Shaping a nanobody against a mycobacterial phosphopantetheinyl transferase

Our target is a Mycobacterium protein of the 4'-phosphopantetheinyl transferase superfamily, enzymes that activate carrier proteins. The site is a surface of helices and loops, with aromatic side chains lying beside charged ones.

Here is the target: MVGRSGAVRSVGIDAEPHDVLPNGVLDAISLPAERAELSRSMPAGLHWDRILFCAKEATYKAWFPLTERWLGFEDAHITFDADASGMTGRFRSRILIDPSALSGPPLTTLSGRWSVERGLVLTAIVL

And here is the starting binder, a 113-residue nanobody: QVQLQESGGGLVQPGGSLRLSCAASGTFDNFLKMGWYRQAPGKERELVASINIKPRAMYAESVEGRFTISRDNVKNTLYLQMNSLKPEDTAMYYCRDGSSGSWGQGTQVTVSS

Here is the predicted structure of the unmutated complex.
Amino acid sequence: MVGRSGAVRSVGIDAEPHDVLPNGVLDAISLPAERAELSRSMPAGLHWDRILFCAKEATYKAWFPLTERWLGFEDAHITFDADASGMTGRFRSRILIDPSALSGPPLTTLSGRWSVERGLVLTAIVL
Amino acid sequence: QVQLQESGGGLVQPGGSLRLSCAASGTFDNFLKMGWYRQAPGKERELVASINIKPRAMYAESVEGRFTISRDNVKNTLYLQMNSLKPEDTAMYYCRDGSSGSWGQGTQVTVSS
């Protein structure tokens, strides 16, 4: 929905099991810079490969209604922050292709939140 | 390398139905996300529907409720069921593998009034 004043412009939500991705999938859905960032300084005890996938899915879900264009996994660079709990936080999806929307401002960066709870990963973007 | 072959296009009257198929070959990782596009004469190629491996489908507003994208991961085949066809759906239809960026050769759909 591309709304009137005061309306939500778009929503992207994804839920995943909190478990490792199948062999080979991380490489197919991530940029080298993302893999380096995840290995460097993220909270221990979480499956960041799955969290990254979940965030990429939420990004496409928020992107598509506003653009009706393909967004490949390589077309967004996701960065993460963790809250003090280490089980929730924020993420930003930097769009690496033409960010133009069908209407309204371009989608240069999309902001969202992530959480891990009761064996699930949740990601959400509200624009 | 990914190879894509579309089929199932044809001539149909308004209100009719067609089912397009896209046979895909190559490594399984190349099929994490796939889509159907269409191109009418004189217009840009536009994304009609996409589907990921979960599966989760997304549709352009112009076809939502009328078209259904689906996939068979055993046969590596992507489908587009098109119902309630309109003359404005007339176009060459292409499938695309998102990982490789490969396109098929296309299949013509013509909805005559």

Numbering runs sequentially along each chain, without an antibody scheme. Every structure and every effect on binding here comes from computer modelling, with nothing measured.

At the outset, the nanobody's CDR1 loop rests on the target's F73, Y60 and W70. CDR2 hydrogen-bonds to the target's Y60 and E57 and reaches the acidic pair D14 and E16, while framework residue L47 lies against the target's F64, R69 and W70. All substitutions are in the binder, and each candidate is built on the running best and compared with it.

We begin with K54→F in CDR2. The lysine forms salt bridges with the target's D14 and E16, though it also sits near the like-charged target K61. The substitution is computed to be strongly unfavorable, and no reliable pose emerges. Perhaps this starting interface cannot spare those salt bridges.

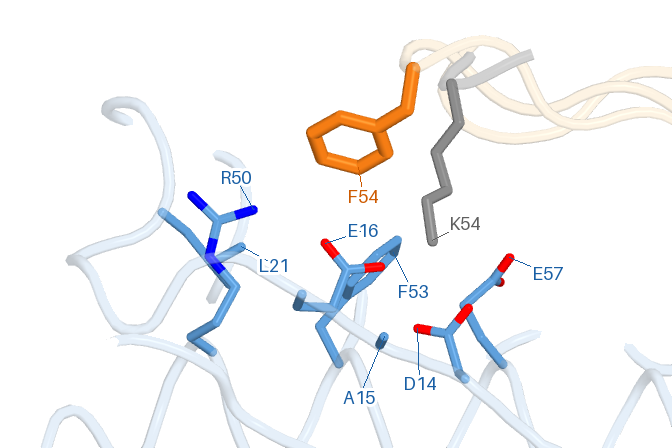
K54→F among the target's D14, E16, F53 and E57, with the old side chain gray, the new one orange and target residues blue. In every panel, a dashed line is a polar contact in that particular model; the discussion ignores those that don't recur across predictions.

K54→R puts a different positive group at that same acidic pair. This is computed to be unfavorable. Arginine keeps both salt bridges and adds a hydrogen bond to the backbone of target A15, so the contacts don't explain the loss. Charge alone seems not to be enough.

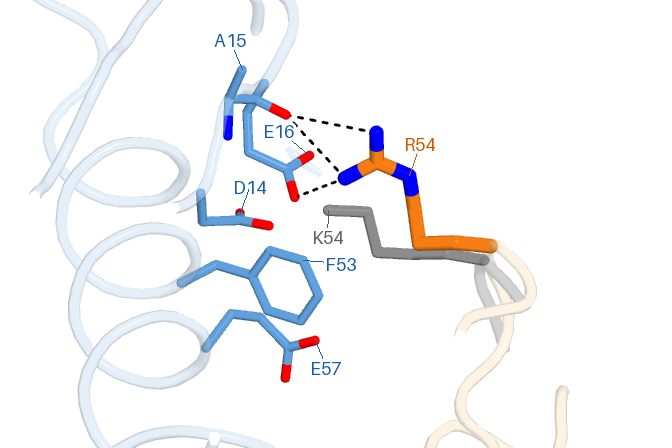
K54→R beside the target's D14, A15 and E16.

Now we combine D29→F and K33→V in CDR1. D29 has no lasting contact, whereas K33 lies against the target's Y60, W70 and F73 and hydrogen-bonds to its L71 backbone. The pair is computed to be highly unfavorable, leaving the placement uncertain. Valine lacks lysine's reach and polar tip, a plausible cause, although either substitution could be responsible.

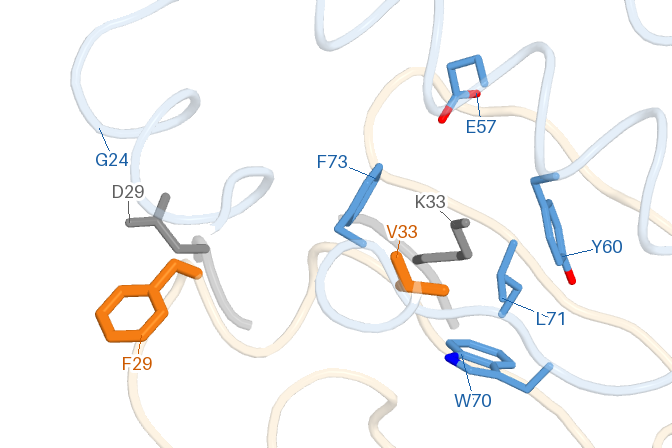
K33→V and D29→F with the target's G24, Y60, W70, L71 and F73.

K33→F changes that same lysine, together with M58→E in CDR2, where methionine covers the target's Y60, K61, F64 and P65. Again the result is computed to be very unfavorable, with no dependable pose. Phenylalanine cannot donate lysine's hydrogen bond, and glutamate brings charge to a largely nonpolar patch; both could hurt.

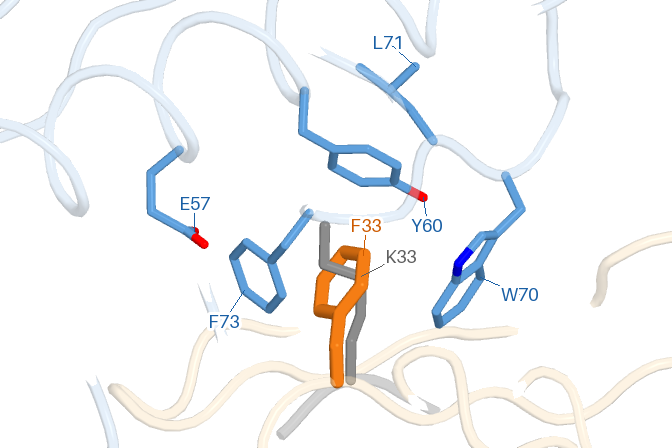
K33→F near the target's E57, Y60, W70 and F73.

The next candidate joins D29→L, at the uninvolved aspartate, with K54→L, at the salt-bridging lysine. Together they are computed to be unfavorable. L29 finds the target's G24 and V25, and L54 touches its E16. Binder N52 also settles against target E57, and binder R56 hydrogen-bonds to the target's A15 backbone. These gains may not repay the lost salt bridges.

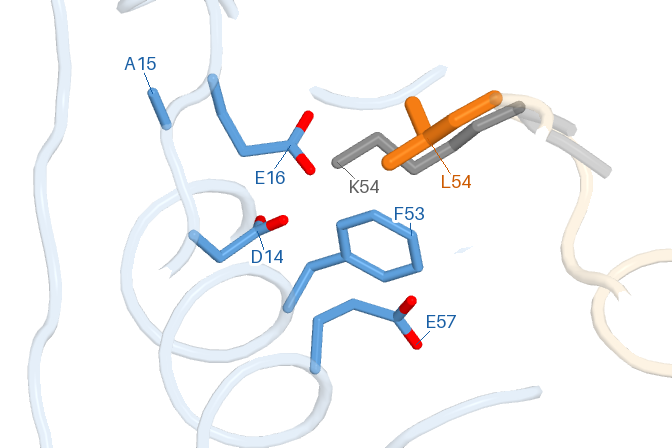
K54→L beside the target's D14, E16 and F53.

Over in CDR3, S99→D replaces a serine with no consistent target contact. This is computed to be favorable, and D99 enters the running best. The aspartate merely grazes target F73, so the contacts offer no clear reason.

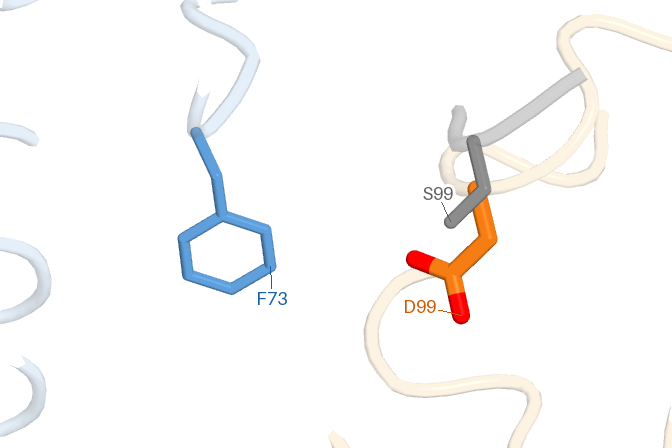
S99→D and the target's F73.

With D99 in place we return to K54→F, the lysine now bonding to the target's A15 backbone as well as D14 and E16. It is computed to be strongly unfavorable. This time there is a pose: F54 meets target F53, binder L32 reaches target A28, and binder R56 leaves target K61 and forms a salt bridge with E16. Apparently this packing cannot replace the lysine's polar bonds.

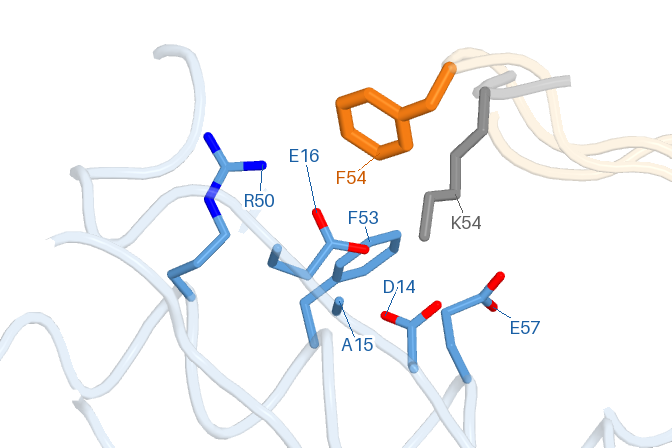
K54→F with the target's D14, E16, R50 and F53.

G98→L adds a side chain in CDR3, where glycine just brushes target W70. The effect is computed to be severely unfavorable, and the nanobody has no convincing placement. The loop may need glycine's small size or its backbone freedom.

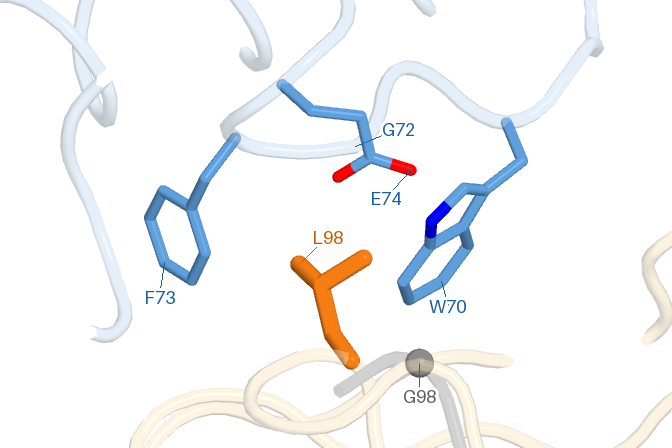
G98→L near the target's W70, G72, F73 and E74.

Consider L32→P with M58→V. In the running best, L32 rests on the target's V25 and F73, and M58 on its F64 and P65. This combination is computed to be very unfavorable and yields no trustworthy pose. Proline could distort CDR1, or valine could be too short at 58.

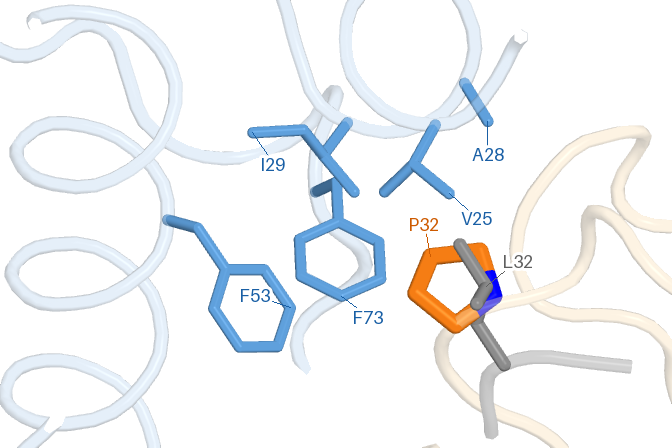
L32→P among the target's V25, A28, I29 and F73.

Next come S50→L and G98→T. S50, in CDR2, hydrogen-bonds to target Y60 and sits against target W70, the ring G98 skims. The two are computed to be highly unfavorable, with the pose unresolved. Leucine removes a hydroxyl and may crowd the rings, while threonine may constrain CDR3.

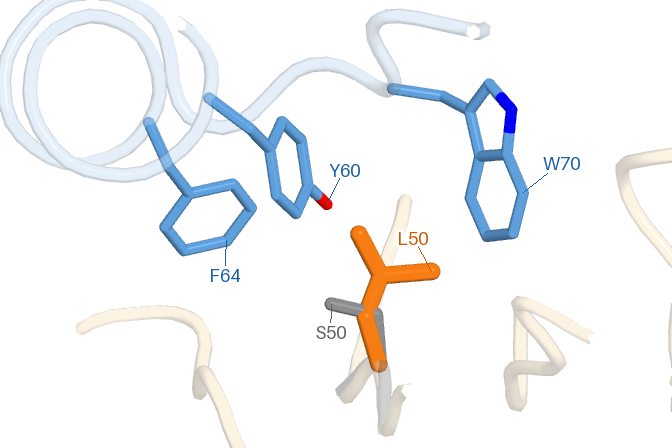
S50→L, laid onto the earlier design's pose, with the target's Y60, F64 and W70.

N30→I and N52→K replace two asparagines, the first lightly touching the target's G24 and V25, the second hydrogen-bonded to its E57. They are computed to be strongly unfavorable, and no firm pose results. Lysine might seem to suit a glutamate, but it could be too long here; we cannot separate its effect from the isoleucine's.

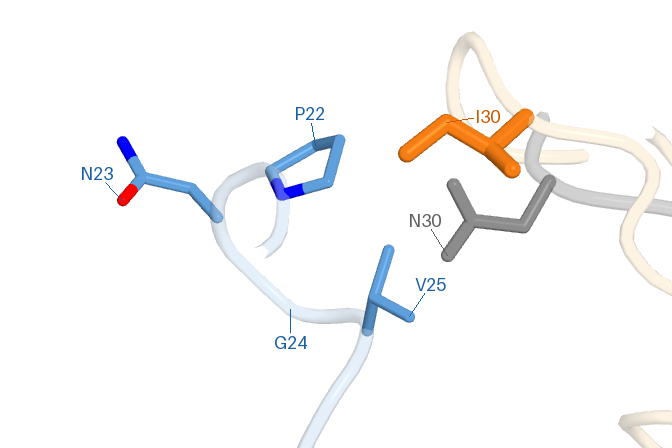
N30→I beside the target's P22, N23, G24 and V25.

Back in CDR3, R96→S accompanies G98→L, both at residues that only skim target W70. The candidate is computed to be far less favorable, with no reliable placement. G98→L did this alone, so we learn little about the serine.

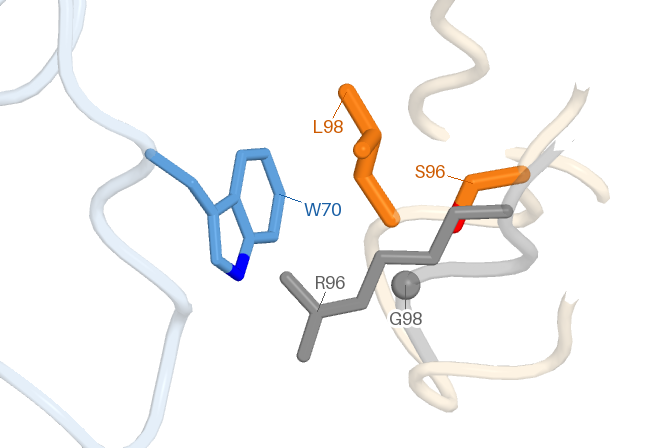
G98→L and R96→S with the target's W70.

Now take K33→R with M58→L. The lysine currently contacts the target's Y60, W70 and L71 backbone, and the methionine its F64 and P65. This pair is computed to be favorable, and both are carried forward. R33 keeps the lysine's contacts, reaches target F73 and forms a salt bridge with target E57. L58 lies on the target's Y60 and F64. Arginine's flat, charged tip plausibly suits aromatic rings bordering an acid, though leucine may share the credit.

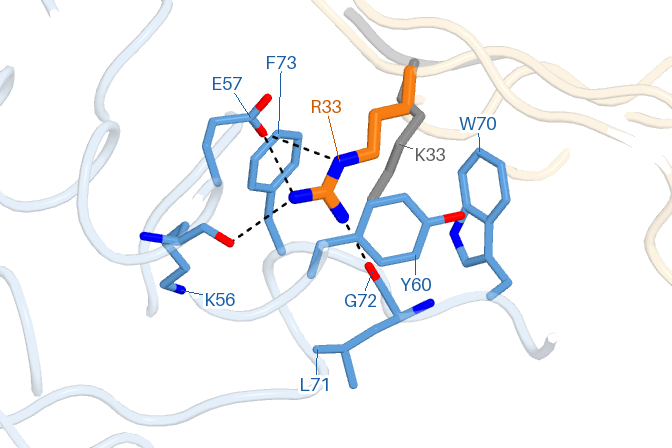
K33→R among the target's E57, Y60, W70, L71 and F73.

K54→S shortens the lysine that bonds to the target's D14, E16 and A15. The substitution is computed to be unfavorable. Serine hardly reaches E16, so it probably surrenders those bonds without offering anything in exchange.

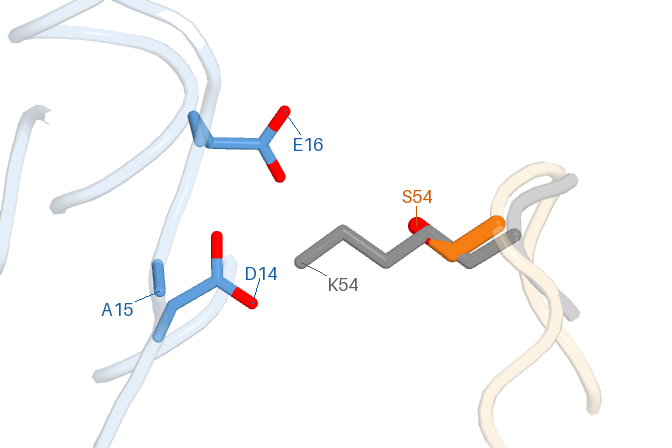
K54→S with the target's D14, A15 and E16.

Then we have P55→S, at a CDR2 proline with no steady contact, and R96→F, at the arginine grazing target W70. The outcome is computed to be favorable, so both join the running best. F96 now rests against W70, while S55 stays uninvolved. Binder K54 and R56 also lose their close approach to target K61. The gain could come from aromatic packing, from reduced charge repulsion as CDR2 shifts, or both.

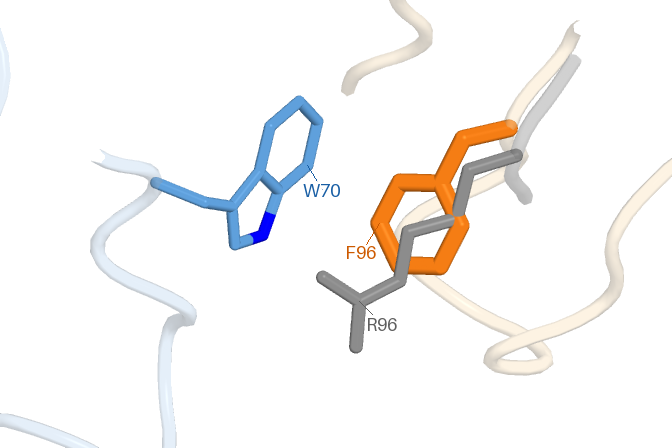
R96→F and the target's W70.

On this background we revisit K54→F, with the lysine still bonded to the target's D14, E16 and A15. It is computed to be roughly neutral, and the running best stands. F54 contacts target F53 and binder L32 gains target A28, while binder R33 loses its bond to the target's L71 backbone. A once costly substitution is now tolerated, perhaps because the remaining interface holds the nanobody more securely.

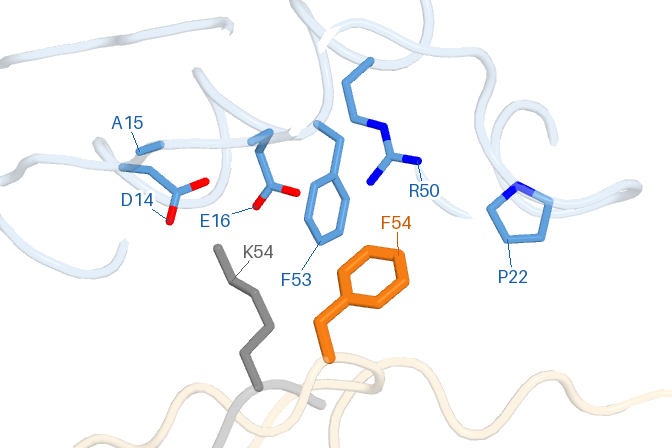
K54→F near the target's D14, E16, P22, R50 and F53.

Now K54→F is paired with L32→V, shortening the leucine on the target's V25 and F73 while removing the same lysine bonds. This is computed to be favorable, and both are kept. V32 retains V25 and F73 and adds target I29, and F54 nestles among the target's L21, P22, R50 and F53. Binder N30 settles on target G24, and binder L47 leaves target R69. Since F54 alone was neutral, valine makes the difference in this setting, possibly letting both loops sit closer. We have no test of valine alone.

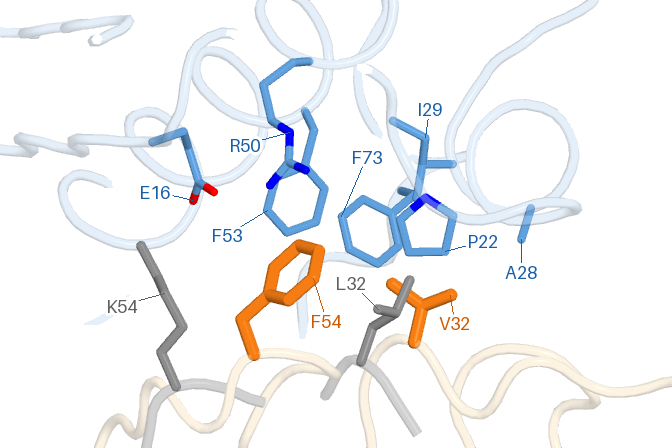
K54→F and L32→V with the target's P22, I29, R50, F53 and F73.

R33→I replaces the arginine that pairs with target E57 and lies across the target's Y60, W70 and F73. It is computed to be strongly unfavorable, with no credible pose. As valine and phenylalanine hinted, a purely hydrophobic side chain seems inadequate here, probably because the position needs both reach and a positive tip.

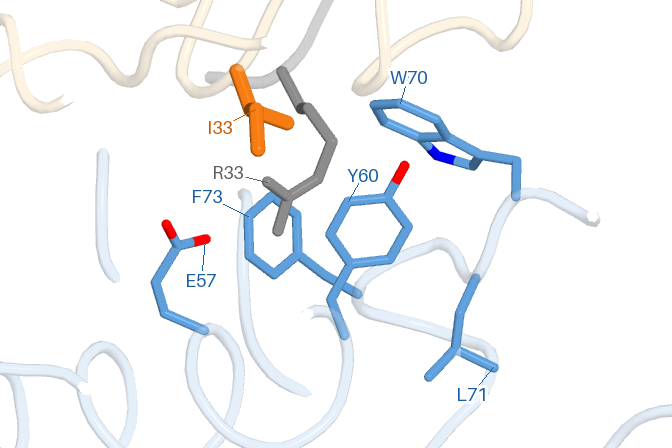
R33→I among the target's E57, Y60, W70 and F73.

The overall best therefore carries L32→V, K33→R, K54→F, P55→S, M58→L, R96→F and S99→D. It is computed to be far more favorable than the start, with a confidently predicted interface.

Its sequence is: QVQLQESGGGLVQPGGSLRLSCAASGTFDNFVRMGWYRQAPGKERELVASINIFSRALYAESVEGRFTISRDNVKNTLYLQMNSLKPEDTAMYYCFDGDSGSWGQGTQVTVSS

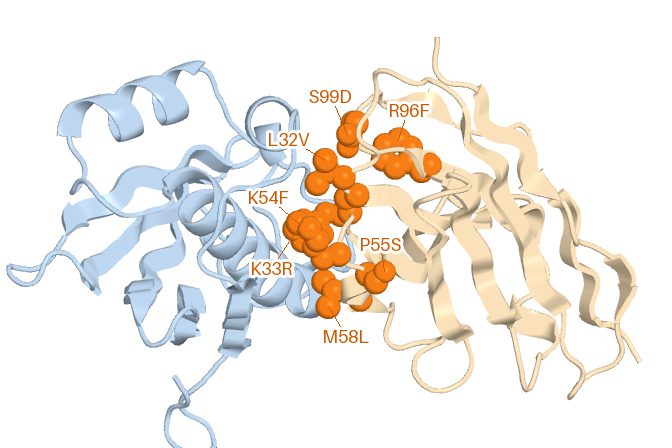
The final complex, target pale blue and binder pale orange, with side chains that differ from the start as orange spheres.

So what does this target want? The predictions favor a binder that covers its aromatic Y60, F64, W70 and F73 while satisfying the nearby E57. Binder position 33 is central and suits a long, positive side chain, arginine in the best design. Around it, the binder's S50 and N52 hydrogen-bond to the target's Y60 and E57, and its Y37, L47, L58 and F96 supply nonpolar packing.

At binder position 32, the predictions favor compact valine against the target's V25, I29 and F73, in partnership with phenylalanine at 54 against its L21, P22, R50 and F53. That phenylalanine pays off only with the other substitutions in place; otherwise lysine, facing the target's D14 and E16, is the safer choice. Aspartate is favored at binder position 99, for unclear reasons.

The predictions argue against hydrophobic replacements at binder position 33, added bulk at 98, and arginine or serine at 54. They also suggest caution with proline at 32, leucine at 50, lysine at 52, and glutamate or valine at 58, though each of those was tested only alongside another substitution.